Student: The target is a DUF4286 domain-containing protein from unclassified Bacteroidota.

Target sequence: MYIYNVTIKIDKSIEEEWLKWMNTEHIQEVIGTGLFHDYSFMELLEPQDEDGRTFVVQYYTNSLDKYNEYSTQHAMALRDKGIEKFGQQFVAFRTLLKKHI

Starting minibinder: MLKVEAWFYDDGDYYSTTFEVDAGDYTYKSADADLVKDGDDKYVVFEYYFEKDGDSIIKIRSINLADLQ

Computed backbone of the complex, before any changes:
Amino acid sequence: MYIYNVTIKIDKSIEEEWLKWMNTEHIQEVIGTGLFHDYSFMELLEPQDEDGRTFVVQYYTNSLDKYNEYSTQHAMALRDKGIEKFGQQFVAFRTLLKKHI
Amino acid sequence: MLKVEAWFYDDGDYYSTTFEVDAGDYTYKSADADLVKDGDDKYVVFEYYFEKDGDSIIKIRSINLADLQ
């Protein structure tokens, strides 16, 4: 199983609206591509950071081809929606993981 | 080798970069990132946490925003 892992550091000024948008809109749009069959959404709790909160969303697929389709055909447009809506101070990055258990 | 694509927005400017983190056969566990100001310079600092058989290592990547396009 492969995991599209996205880590996002969110400025405190936008965190409440960003969390609502993530839970009610963005995650469902990613799942709606049909390229991932499930997700997990979590927060990094330690250390506490005065500048913001760090969240992790993981999208699961059994197919590298589906991940590659998402990465090349969908990721930019969905990323741009977040930037357009919340283009304040944030840092995000993605990694591709293989689950060994 | 962990391949990373990062993007961030700071003070009206958009940045993106791609890099690799080599931790051998250690397993990626978690990461954090910060925007850090040091005088007139500003950095994005990534910390990557890896584990193998109960042993933990941290890999750090610090990039000056002046070096990004």

Tutor: All structures and outcomes here are computed rather than measured, so the effects on binding may be mistaken.

Student: The first trial is A33G+Y48I. Binder A33 touches the target's V91 and F93 and hydrogen-bonds to its K9 through the backbone, while Y48 also meets F93. What happens?

Tutor: The modelled interface deteriorates sharply, leaving no reliable placement for the binder. Both edits shrink side chains around target F93, which may remove needed packing, though neither is tested alone.

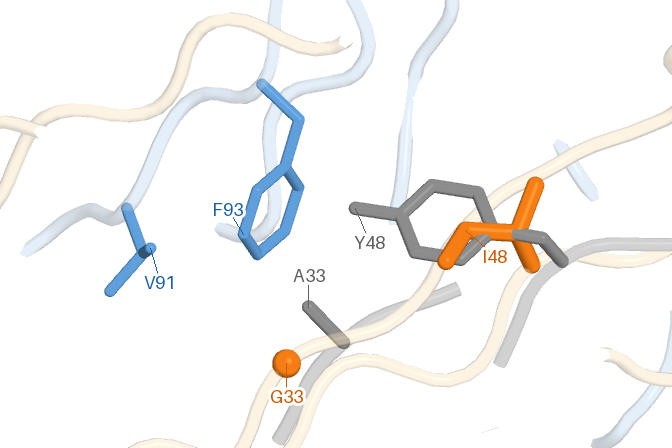
A33G+Y48I near target V91 and F93, with old side chains gray, new ones orange and target residues blue. In every panel, a dashed line is a polar contact in that particular model; the text goes by what most predictions agree on, which may be fewer bonds.

Student: What about A31G+D32V? A31 rests on target F93. D32 contacts the target's L44, hydrogen-bonds to T54 and lies near D49.

Tutor: This scores above the start and becomes the baseline. G31 only grazes the target, V32 meets target P47, and binder A33 loses its hydrogen bond. Removing an acid near the target's D49 may ease repulsion, and glycine may allow a closer fit.

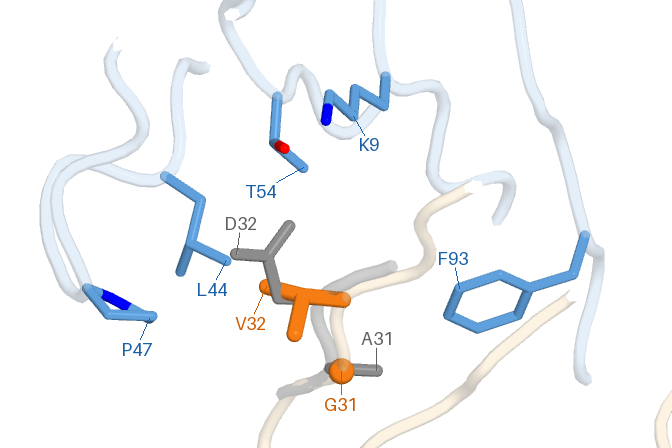
A31G+D32V with target K9, L44, P47, T54 and F93.

Student: Next is K3T+Y9M+Y49D. In the first strand, K3 brushes target R94, T95 and L96, and Y9 lies against target I83 and Q88. Binder Y49 skims target P47.

Tutor: The combination is expected to enhance affinity, so all three carry forward. M9 keeps tyrosine's contacts and adds target G87, while the binder's T3 and D49 contribute little direct contact. Flexible methionine may suit this patch, but the credit is shared.

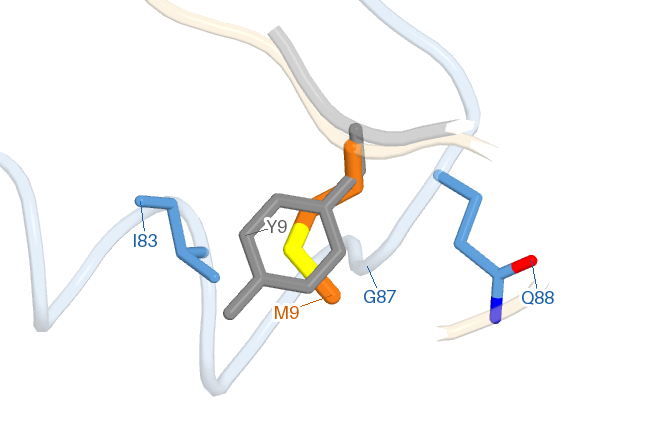
Y9M with target I83, G87 and Q88.

Student: And F46V alone? F46, in the fourth strand, leans on target F93.

Tutor: It scores far below the baseline, with no trustworthy bound arrangement. Valine is probably too short to replace the ring against F93, and it may weaken the binder's own packing.

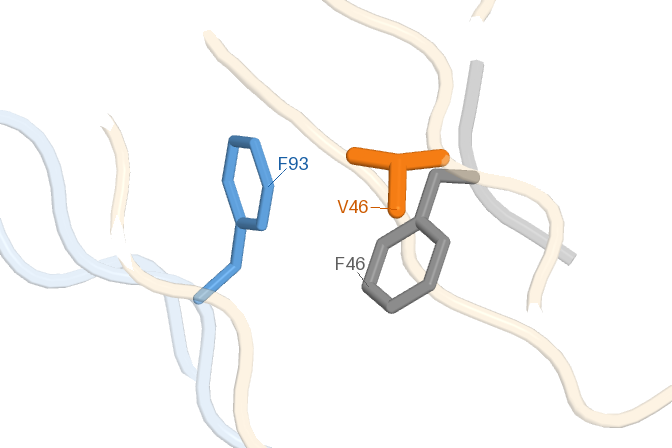
F46V beside target F93.

Student: M9Y+G31A+V32D restores three starting residues. Currently M9 touches target I83, G87 and Q88, G31 grazes target T7, L44 and F93, and V32 meets target P47.

Tutor: The modelled interface deteriorates, even though Y9 makes a backbone hydrogen bond with target F90, A31 contacts F93, and D32 gains a salt bridge to target K9 and a hydrogen bond to T54. Those polar bonds may not repay the cost of shedding water. The earlier edits stay.

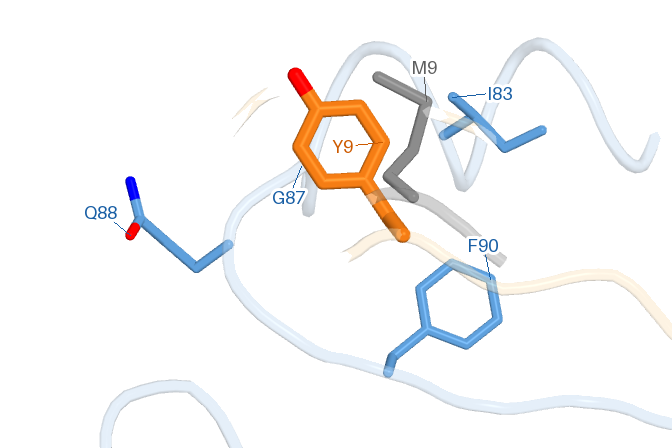
M9Y with target I83, G87, Q88 and F90.

Student: How does L2A+E5K fare? L2 sits against target T95. E5 forms salt bridges with the target's R79 and R94 and pairs with the R94 backbone.

Tutor: It is expected to reduce affinity greatly, and the binder's position becomes uncertain. Lysine would put positive charge beside the arginines, a likely problem, although trimming L2 could also hurt.

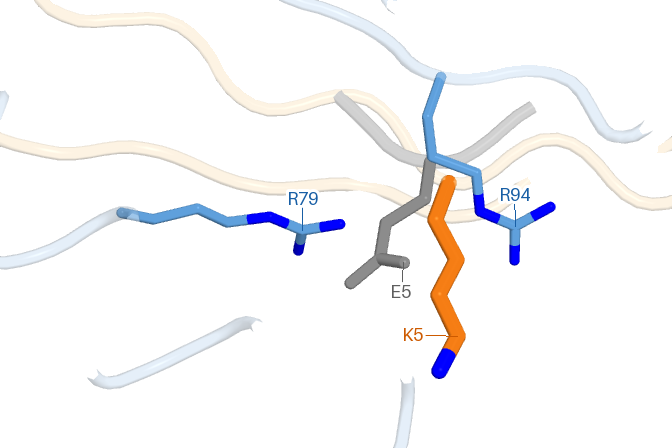
E5K, laid onto the earlier design's pose, with target R79 and R94.

Student: Then comes W7F+T17I. W7 nestles among target V6, R79, F90, A92, F93 and R94, with a backbone hydrogen bond to A92. T17, in the second strand, has no lasting target contact.

Tutor: This pair falls far below the baseline, and no convincing complex emerges. Phenylalanine may underfill tryptophan's site, but an indirect effect of T17I remains possible.

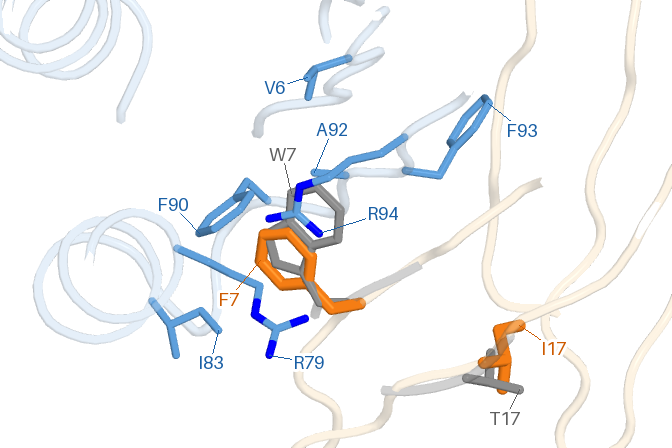
W7F+T17I with target V6, R79, I83, F90, A92, F93 and R94.

Student: What of A6L+D10T+D34Q? A6 touches target F93, and D10 has no steady partner. D34 forms a salt bridge with target K9, close to target D49.

Tutor: Together they are expected to reduce affinity. L6 still meets F93, T10 brushes target Q88, and Q34 hydrogen-bonds to target D51. The salt bridge is gone, and binder A33 and L35 lose target V91, so lost charge pairing or crowding by leucine could be responsible.

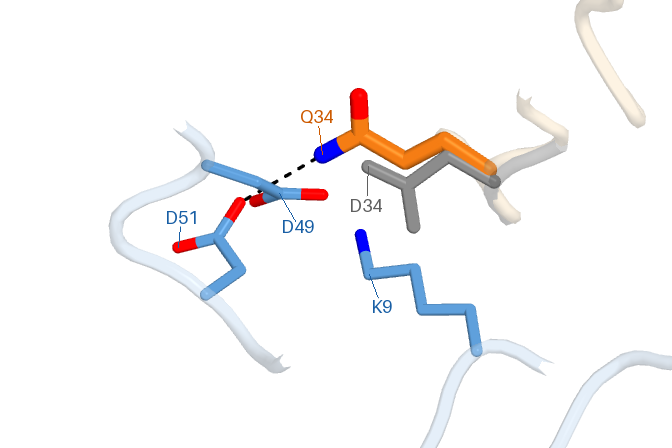
D34Q with target K9, D49 and D51.

Student: Now W7Y+Y14L+L35I. W7 occupies its broad site by target R79 and A92, Y14 touches target I83, and L35 touches target V91.

Tutor: The variant scores below the baseline. L14 and I35 keep those partners. Y7 retains target R79, F90 and A92 but loses V6, F93 and R94, and binder E5 loses its R79 salt bridge. Again, a smaller ring may cover too little.

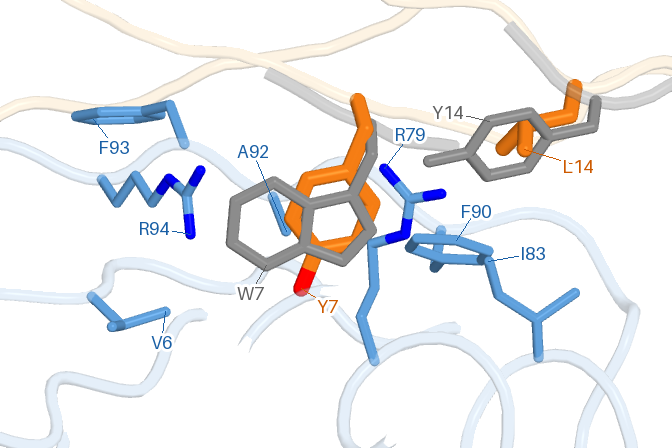
W7Y+Y14L with target V6, R79, I83, F90, A92, F93 and R94.

Student: How about M9L+Y28N+L35N? M9 lies by target I83, G87 and Q88. In the third strand, Y28 covers target T95 and L97, and L35 meets target V91.

Tutor: The modelled interface deteriorates severely, with no dependable pose. The asparagines replace largely nonpolar contacts with short polar groups, which plausibly costs packing. Leucine's share is unknown.

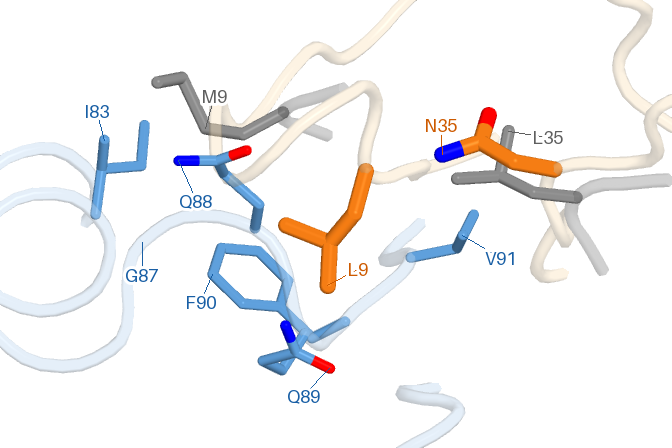
M9L+L35N, laid onto the earlier design's pose, with target I83, G87, Q88, Q89, F90 and V91.

Student: What does G31L do alone? The glycine only skims target T7, L44 and F93.

Tutor: A large reduction in affinity is expected. L31 reaches target F93, but binder Y28 loses target T95. The added bulk may push the third strand out of its preferred position.

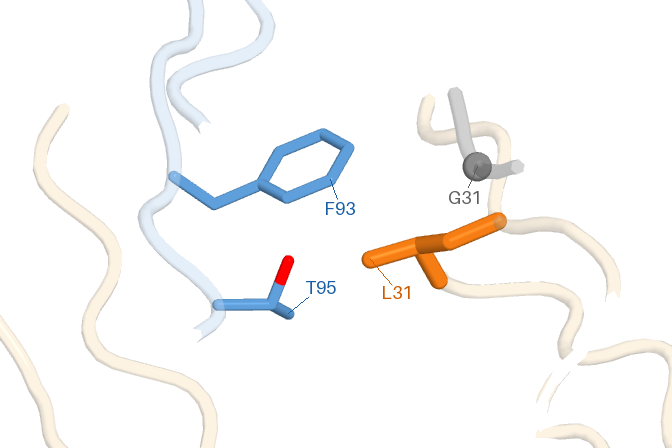
G31L with target F93 and T95.

Student: And D11G+G31N? D11, in a loop, brushes target Q88, and G31 has the same light contacts.

Tutor: This scores well below the baseline, by a wide margin. G11 has no stable contact, N31 meets target F93, and Y28 again loses T95. Binder M9 gains a backbone bond to target F90 without rescuing the result. Crowding at position 31 fits the alanine, leucine and asparagine variants, though only leucine is isolated.

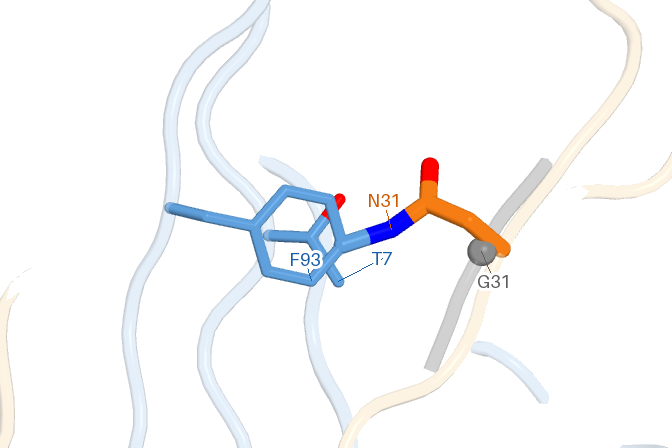
G31N with target T7 and F93.

Student: Next, L35F changes the leucine lying against target V91.

Tutor: It scores level with the baseline and is not kept. F35 contacts target Q89 and F90 instead. Binder M9 and D10 gain hydrogen bonds to F90 and Q89 respectively, while V32 loses target P47. This position seems to tolerate a larger hydrophobic group.

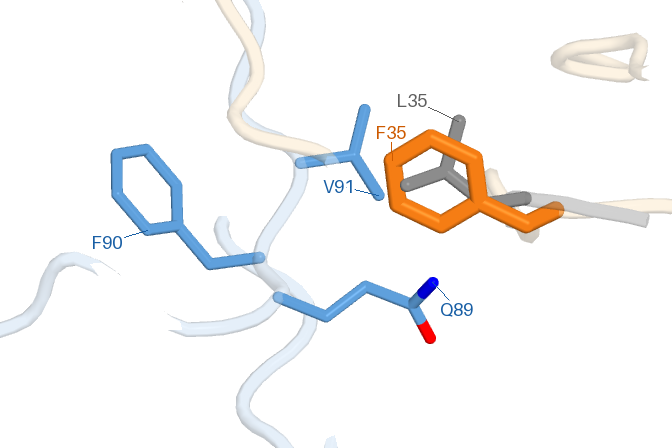
L35F with target Q89, F90 and V91.

Student: What happens with W7A+V44I? W7 spans its site from target V6 to R94, while V44, in the fourth strand, grazes target V91.

Tutor: The modelled interface deteriorates drastically, and the binder finds no credible placement. Alanine would leave tryptophan's space mostly empty. Every replacement of W7 has fared poorly, though always alongside other edits.

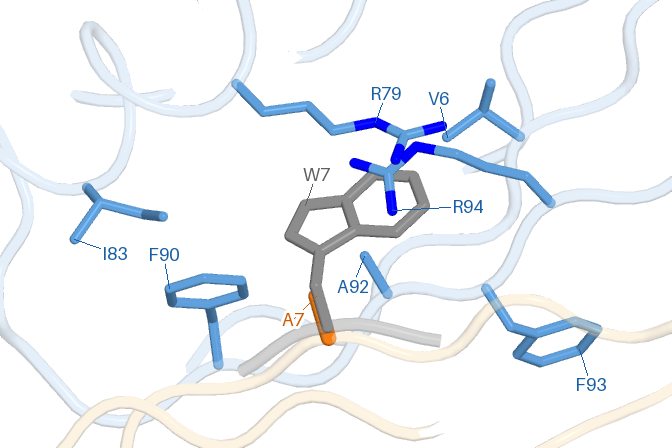
W7A with target V6, R79, I83, F90, A92, F93 and R94.

Student: Consider Y28I+S30T. Y28 rests on target T95 and L97, and S30 just reaches target L44.

Tutor: Expected affinity is essentially unchanged, so the baseline stands. I28 contacts its partners only lightly, and T30 has no steady contact. Binder M9 gains target F90, and L35 gains Q89. Either these compensate or the ring at position 28 is dispensable.

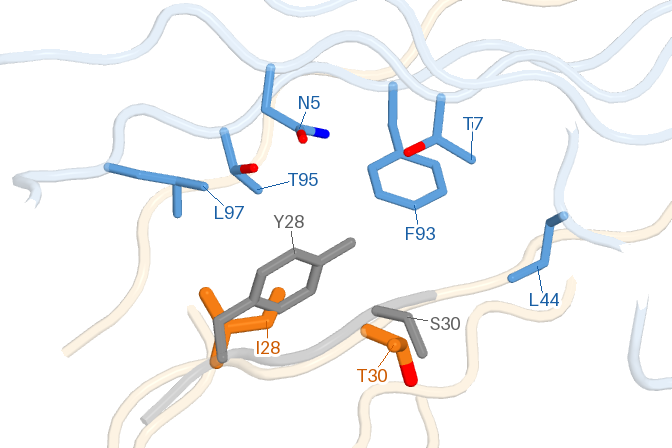
Y28I+S30T with target N5, T7, L44, F93, T95 and L97.

Student: And Y48F? Y48, in the fourth strand, sits against target F93.

Tutor: The modelled interface improves greatly, making this the baseline. F48 still meets F93. Binder M9 and D10 gain hydrogen bonds to target F90 and Q89, and V32 loses P47, but L35F shows those changes without benefit, so contacts alone don't explain the gain. Removing the hydroxyl may avoid burying a polar group while preserving the ring that Y48I removes.

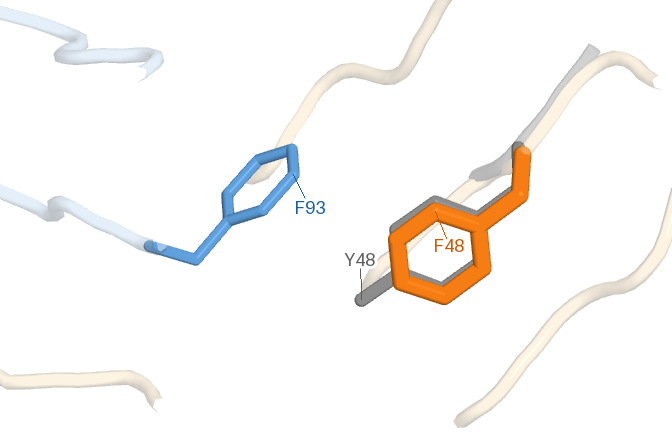
Y48F beside target F93.

Student: Which design is best overall?

Tutor: The one carrying K3T+Y9M+A31G+D32V+Y48F+Y49D, which scores far above the start and has a confidently predicted interface.

Final sequence: MLTVEAWFMDDGDYYSTTFEVDAGDYTYKSGVADLVKDGDDKYVVFEFDFEKDGDSIIKIRSINLADLQ

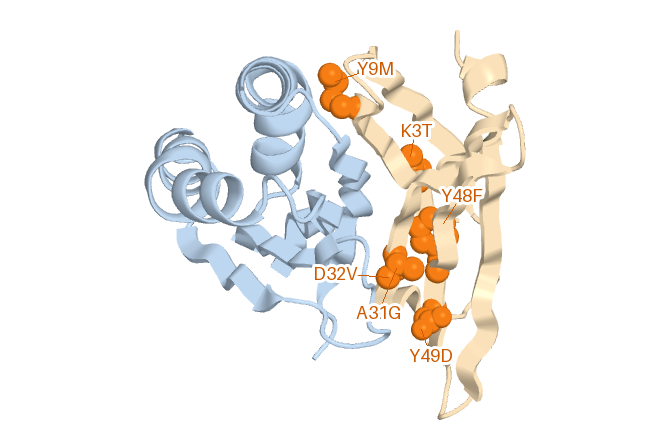
The final complex, with the target pale blue, the binder pale orange and side chains that differ from the start as orange spheres.

Student: So what does this target want from a binder?

Tutor: The predictions favor a strand that pairs with the target's F90, A92 and R94 backbone through binder positions 9, 7 and 5. Along it, they favor an acid at 5 facing target R79 and R94, tryptophan at 7, and possibly methionine at 9 beside target I83.

They also favor a nonpolar cover over target V91 and F93, with phenylalanines at binder positions 46 and 48, alanine at 33 and a hydrophobic residue at 35. Glycine is preferred at 31, alongside valine at 32, and an acid at 34 can pair with target K9.

The clearest things to avoid, from single edits, are bulk at 31, shrinking F46 to valine and a hydroxyl on ring 48. Combined edits also argue against positive charge at 5, smaller residues at 7 and asparagines at 28 and 35.